Binding an exposed strand on a Sphingomonas PilZ domain

An exposed strand poses a mixed chemical problem: its backbone needs hydrogen-bond partners, while its side chains can demand very different surroundings. In this target, a PilZ domain-containing protein from Sphingomonas, the strand intersperses charged and hydrophobic residues, and a nearby helix does the same. A binder must cover the greasy groups without stranding the charges.

Target sequence: MHSDLRRELRVQVCIESVMGSSMLGKRKVELLDISNLGCRVSCSLDVPTGTHVVLTMPSLSPISAQVRWSRQGGLGLRFATPLHPLVLERIVVLNRPH

Starting design, a 91-residue minibinder: MHEKHGYAFIGKLKVKVDNIEITAIDDKTGEEIEETVNIKPGYTIKEIAKIIKNLAKKYPNKKLEVDILMEVGSMKDLKKFSKELLKELNQ

Modelled complex:
Amino acid sequence: MHSDLRRELRVQVCIESVMGSSMLGKRKVELLDISNLGCRVSCSLDVPTGTHVVLTMPSLSPISAQVRWSRQGGLGLRFATPLHPLVLERIVVLNRPH
Amino acid sequence: MHEKHGYAFIGKLKVKVDNIEITAIDDKTGEEIEETVNIKPGYTIKEIAKIIKNLAKKYPNKKLEVDILMEVGSMKDLKKFSKELLKELNQ
């Protein structure tokens, strides 16, 4: 059987975005780090683990995600589908001039 | 030339590893154990790989999610770091 170890490289970012859910409506959040599998956002509200959210970054299509944890003014989000490497590269580029 | 805002580099790569976060998950109960290791400046990729291997040995019968929090100078640096780290982890 394959190893049950999953490795994730998360890149620190600073991206103002909108996070939406049926429970909380739309909220401005700041992405703090991102990987192919998920991200961490700044959010002052406690959001229950398992909550489905939609994350919208500037100039990108909405991304479905689920809250993995809510602690200390932050949320850990897991994307419903891992980001394609080219999508992740595009997101990282959006944080600086070309 | 000098670091600004605490940034550091690993060899020629413009990459700084801030911490390694592990979540060890019991598949049967769903219980999770979380551990964080802060990374000091000057650690090599080999040393970082060893930290990950030691954490994996600490939780031998659990699913492990290992998050490596990084600051990167470019996506090229990130990709090269990822390849080198994987190489060290497989040794």

All structures and outcomes here come from computational prediction, and real binding may differ.

At the start, the binder's third strand lies along the target's strand. Binder residues L64, V66, I68 and M70 make backbone hydrogen bonds with the target's D4, R6, E8, R10 and Q12. The binder's second helix covers the target's R7 and L9 and reaches its helical E89 and V92. Each mutant is built on, and compared with, the best design so far, called the working design.

The first mutant, K62->R + M75->L + L85->D, is predicted to bind much worse, and has no reliable docked arrangement. Before the change, loop residue K62 only grazes the target's D4, while in the second helix M75 rests on the target's E89 and V92, and L85 on its R7. Aspartate might seem a natural partner for arginine, but it gives up leucine's nonpolar surface. The three effects cannot be separated.

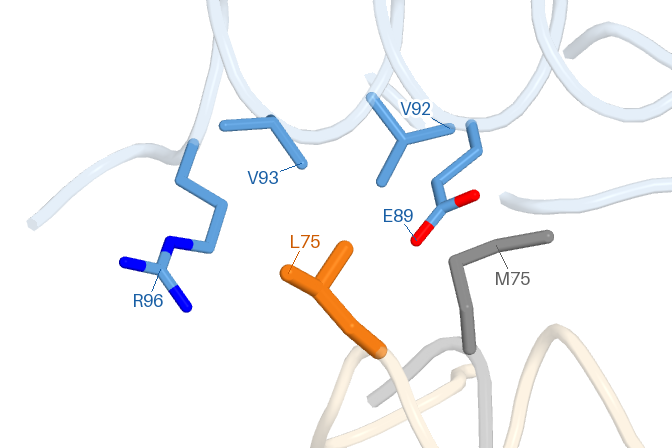
M75->L beside the target's E89, V92, V93 and R96, with the old side chain in gray, the new one in orange and target residues in blue. Here and below, any dashes link polar atoms that lie close in one sampled model; the text follows the consensus of the predictions, so the two can differ.

L55->A, in the binder's first helix, is predicted to bind better and becomes the working design. Neither side chain keeps contact with the target. Elsewhere, the binder's M75 gains the target's L88, and its V66 loses side-chain contact with the target's L5. A small internal repacking is possible, but the contacts give no clear explanation.

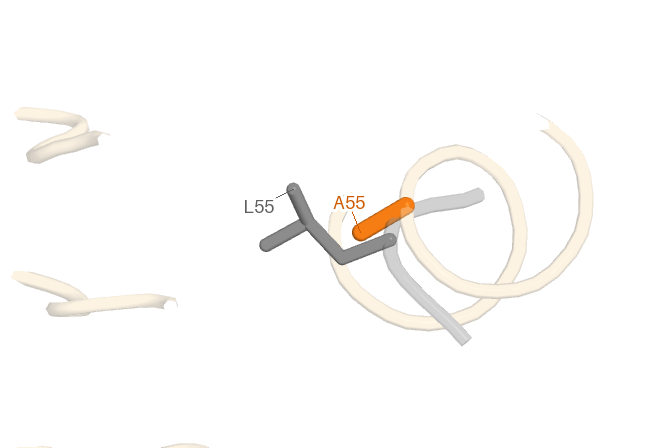
L55->A, with no target residue near enough to draw.

With M70->V, predicted binding is essentially unchanged, so methionine stays. Both residues hydrogen-bond through the backbone to the target's R10 and Q12, but methionine lies against its L9 and valine against its V11. This looks like an even trade of hydrophobic contacts.

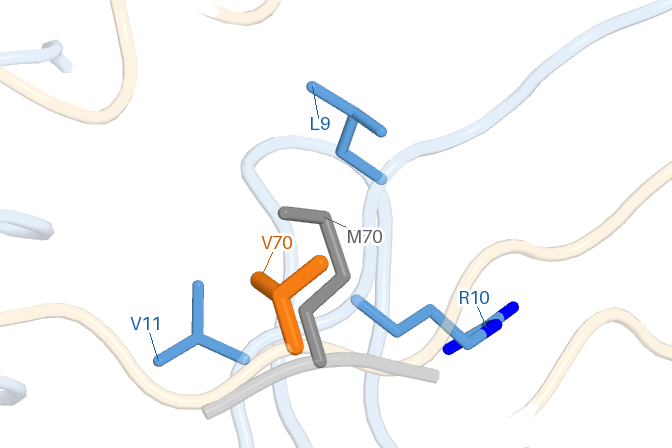
M70->V near the target's L9, R10 and V11.

L64->I + I68->L + M70->A is predicted to bind far worse, with no dependable complex. All three positions pair with the target's backbone, and the original side chains cover its L5, R7 and L9. Two substitutions move a branch point and the third leaves only a methyl group, which together may spoil the fit between the strands.

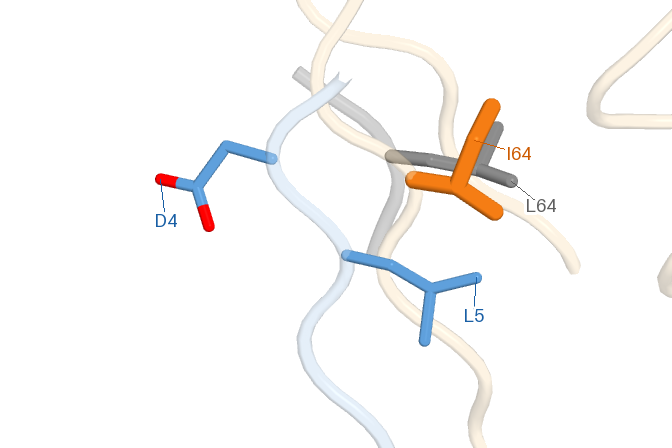
L64->I, with the mutant laid onto the earlier design's pose, near the target's D4 and L5.

Predicted binding improves with D18->K + M70->V + M75->W, and all three are carried forward. In the binder's first strand, K18 hydrogen-bonds to the target's Q12 as aspartate did, and V70 again exchanges the target's L9 for V11. W75 keeps methionine's contacts with the target's L88, E89 and V92 and adds a hydrogen bond to E89. The binder's L78 and L85 lose the target's L9 and R7, respectively. Tryptophan's broad ring and NH donor plausibly suit this partly greasy, partly acidic patch, though its contribution is not isolated.

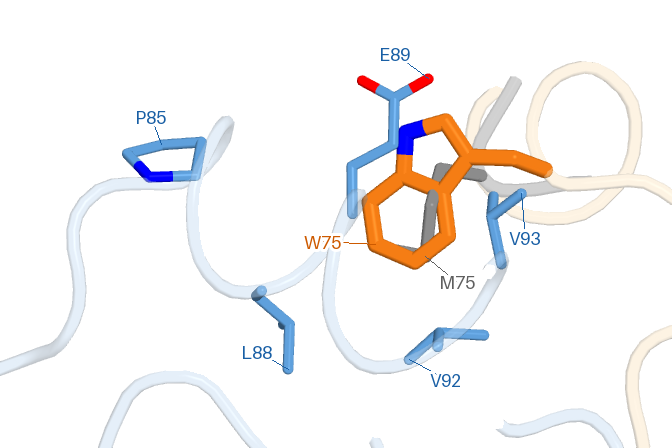
M75->W among the target's P85, L88, E89, V92 and V93.

S82->E, in the second helix, is also predicted to bind better and joins the working design. Serine hardly reaches the target's L9, whereas glutamate lies against it. No salt bridge appears, so the benefit may come from glutamate's methylene groups and its greater preference for helices.

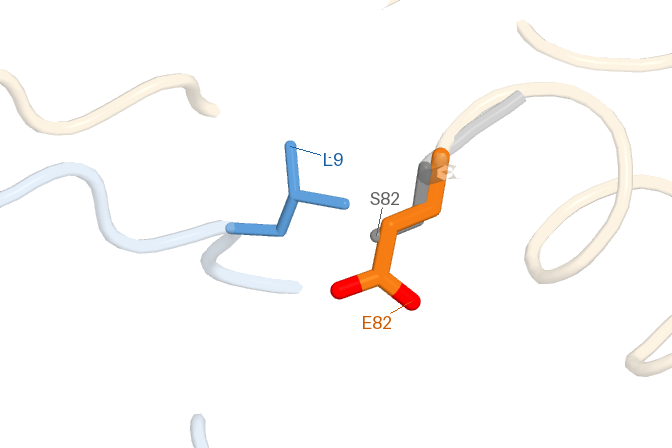
S82->E beside the target's L9.

The mutant V72->A is predicted to bind worse and is set aside. Valine, at the end of the binder's third strand, contacts the target's V11, while alanine has no lasting contact. The binder's L78 now touches V11, but apparently cannot make up for the lost hydrophobic bulk.

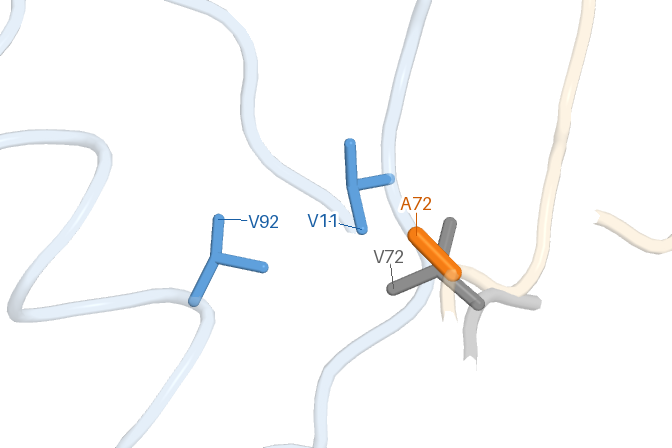
V72->A near the target's V11 and V92.

For L69->Y + S74->Q + E82->M, predicted binding is far worse and the binder's placement becomes uncertain. Originally, strand residue L69 lies across the target's R10, Q12 and D33, loop residue S74 brushes its R96, and E82 meets its L9. Tyrosine may be too bulky for leucine's place, but either other substitution could be responsible.

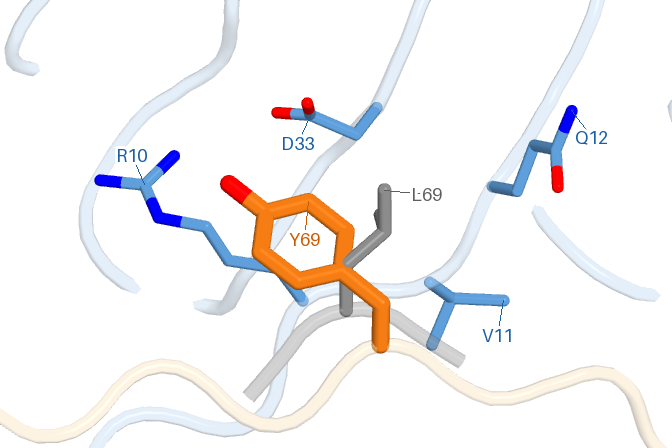
L69->Y near the target's R10, V11, Q12 and D33.

H5->S + F81->I + L89->Y likewise is predicted to bind much worse, with no trustworthy docking. The binder's H5 sits in a loop without stable target contact, but in the second helix F81 covers the target's L9 and L89 meets its R7. Reshaping both helix side chains may disrupt this cover, and isoleucine is both smaller than phenylalanine and branched close to the backbone.

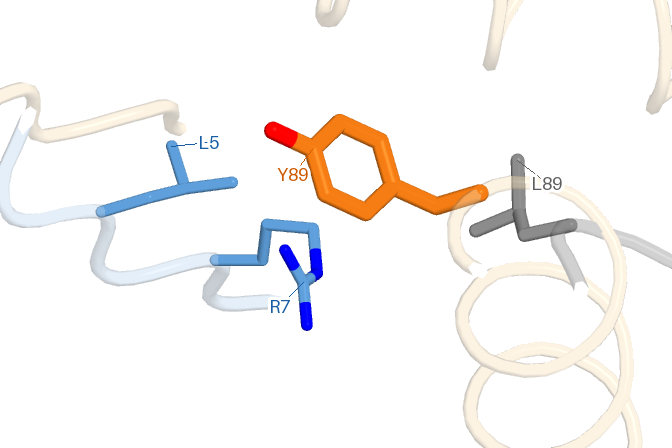
L89->Y near the target's L5 and R7.

W75->K is predicted to bind far worse, and this single substitution leaves no convincing complex. Tryptophan spans the target's L88, E89 and V92. Lysine could in principle pair with E89, but it offers a narrow, charged chain to the two hydrophobic neighbors. Since methionine also supports docking, the patch seems to need nonpolar bulk more than an opposite charge.

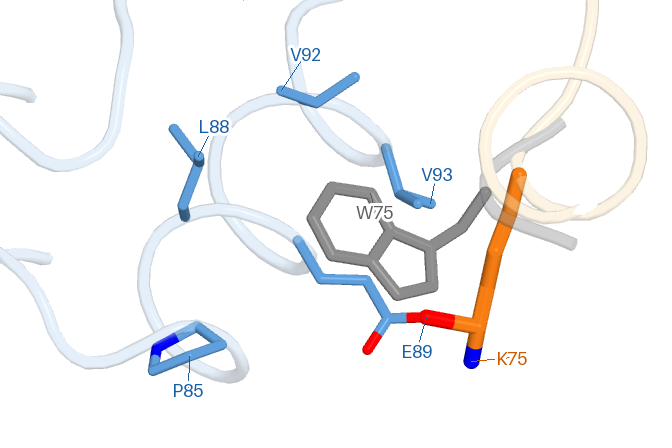
W75->K among the target's P85, L88, E89, V92 and V93.

Combining E21->R + E65->D + F81->L gives a mutant predicted to bind much worse. In the binder's first strand, E21 forms a salt bridge with the target's R40, whereas R21 brings two positive charges together. L81 scarcely reaches the target's L9, which phenylalanine covered, and binder position 65 only skims the target's R6 either way. The binder's K18 and I52 gain packing with the target's Q12 and L5, respectively, but repulsion and lost cover probably outweigh this.

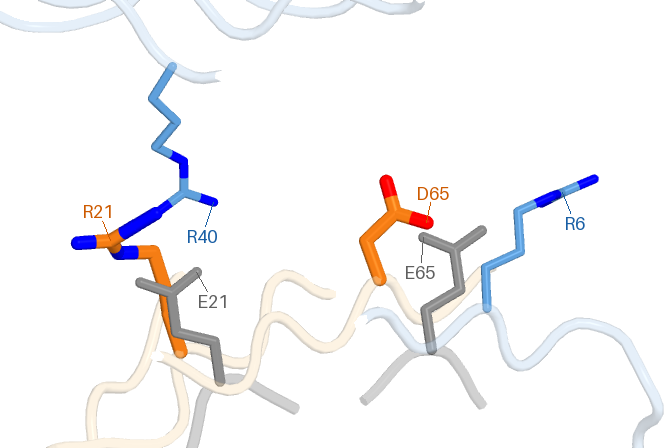
E21->R + E65->D near the target's R6 and R40.

The prediction for V66->E + V70->W + W75->H is far worse binding, without a credible bound arrangement. Both original valines pair with the target's backbone, V70 also touches its V11, and W75 covers its helix. A charge on the binder's strand, a bulky ring by the target's V11 and a smaller, more polar ring against the target's helix could each do harm.

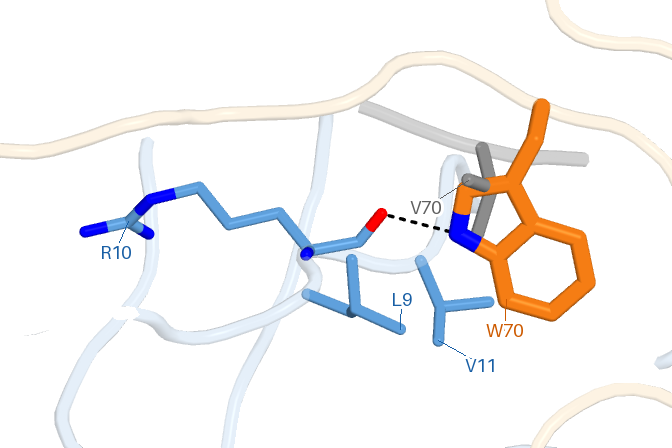
V70->W near the target's L9, R10 and V11.

E21->D + F81->I + N90->A is predicted to bind much worse too, and its docking is unresolved. Aspartate keeps the charge of the binder's E21 but has less reach toward the target's R40, and N90, in the second helix, had no regular target contact. Every mutant replacing F81 has fared badly, which suggests that its ring matters over the target's L9, although each carried other substitutions.

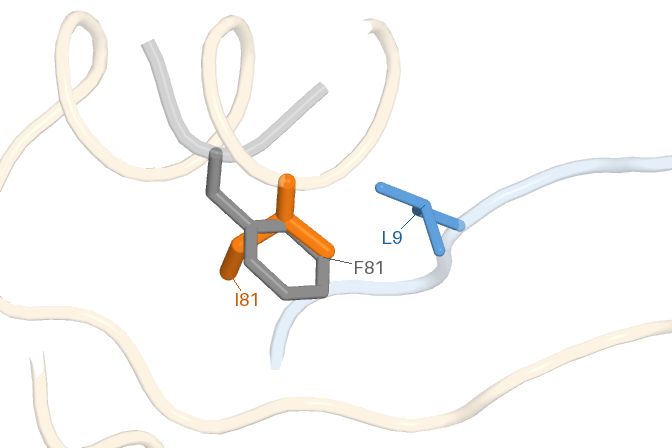
F81->I beside the target's L9.

L86->H makes little difference to predicted binding and is not kept. Both side chains at this second-helix position only graze the target's R7, so there is probably little to gain or lose.

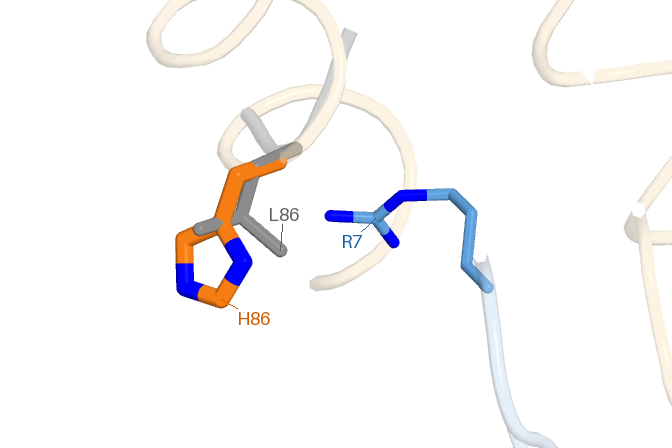
L86->H near the target's R7.

Y7->N + V72->I + G73->W is predicted to bind better and becomes the working design. I72 retains the target's V11 and also reaches its V92, linking the target's strand and helix. The loop substitutions give up Y7's glancing contact with the target's P97 and G73's backbone hydrogen bond to its R96, with no steady replacements. The binder's D67 also loses a salt bridge to the target's R40. Isoleucine's extra reach is a likely contributor, consistent with the alanine result, but it is not tested alone.

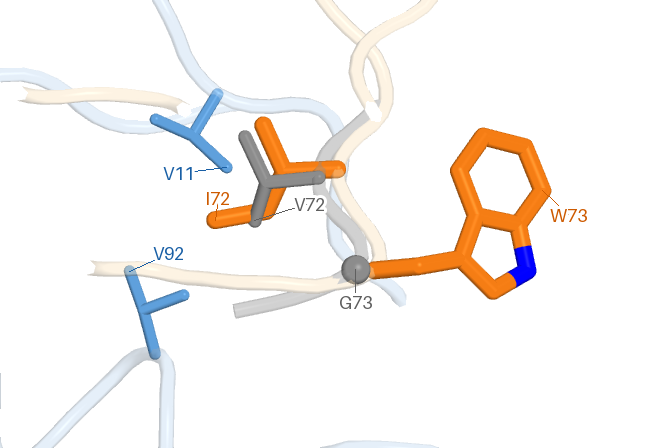
V72->I + G73->W near the target's V11 and V92.

With L69->E, the design is predicted to bind worse, so leucine stays. Leucine lies across the target's R10, Q12 and D33, while glutamate keeps only D33, placing acid beside acid. The binder's W73 gains contact with the target's H98, which apparently does not offset the repulsion and lost packing.

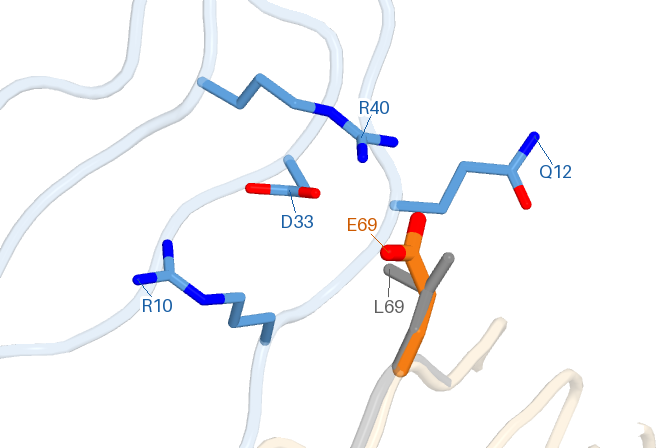
L69->E near the target's R10, Q12, D33 and R40.

The best design overall carries Y7->N + D18->K + L55->A + M70->V + V72->I + G73->W + M75->W + S82->E. It is predicted to bind far better than the start, with a confidently modelled interface.

Final sequence: MHEKHGNAFIGKLKVKVKNIEITAIDDKTGEEIEETVNIKPGYTIKEIAKIIKNAAKKYPNKKLEVDILVEIWSWKDLKKFEKELLKELNQ

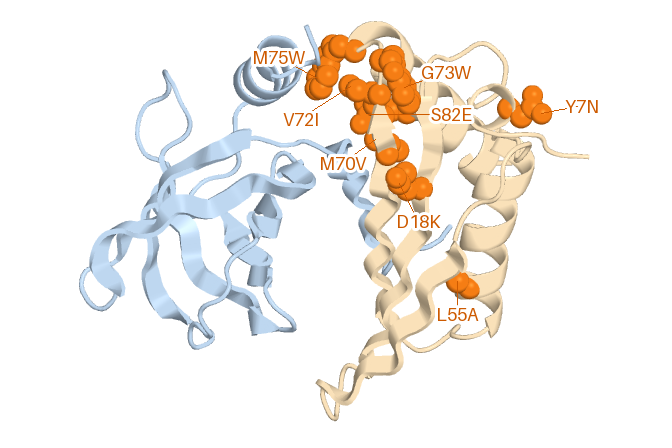
The final complex, with the target in pale blue, the binder in pale orange and side chains that differ from the start as orange spheres.

The predictions favor a binder strand that pairs with the target's backbone from D4 to Q12, through binder positions 64, 66, 68 and 70, with hydrophobic side chains covering the target's L5, R7, L9 and V11. Binder position 70 accepts methionine or valine, position 72 favors valine or isoleucine over alanine, and position 69 favors leucine over an acid beside the target's D33. On the binder's helix, the best-supported choices are a large nonpolar residue such as tryptophan at 75, against the target's L88, E89 and V92, and glutamate rather than serine at 82, against its L9. Evidence from combined substitutions more tentatively supports keeping the binder's F81, L89 and E21. The predictions disfavor shrinking the hydrophobic contacts, placing like charges together, and trading nonpolar cover for a hoped-for salt bridge.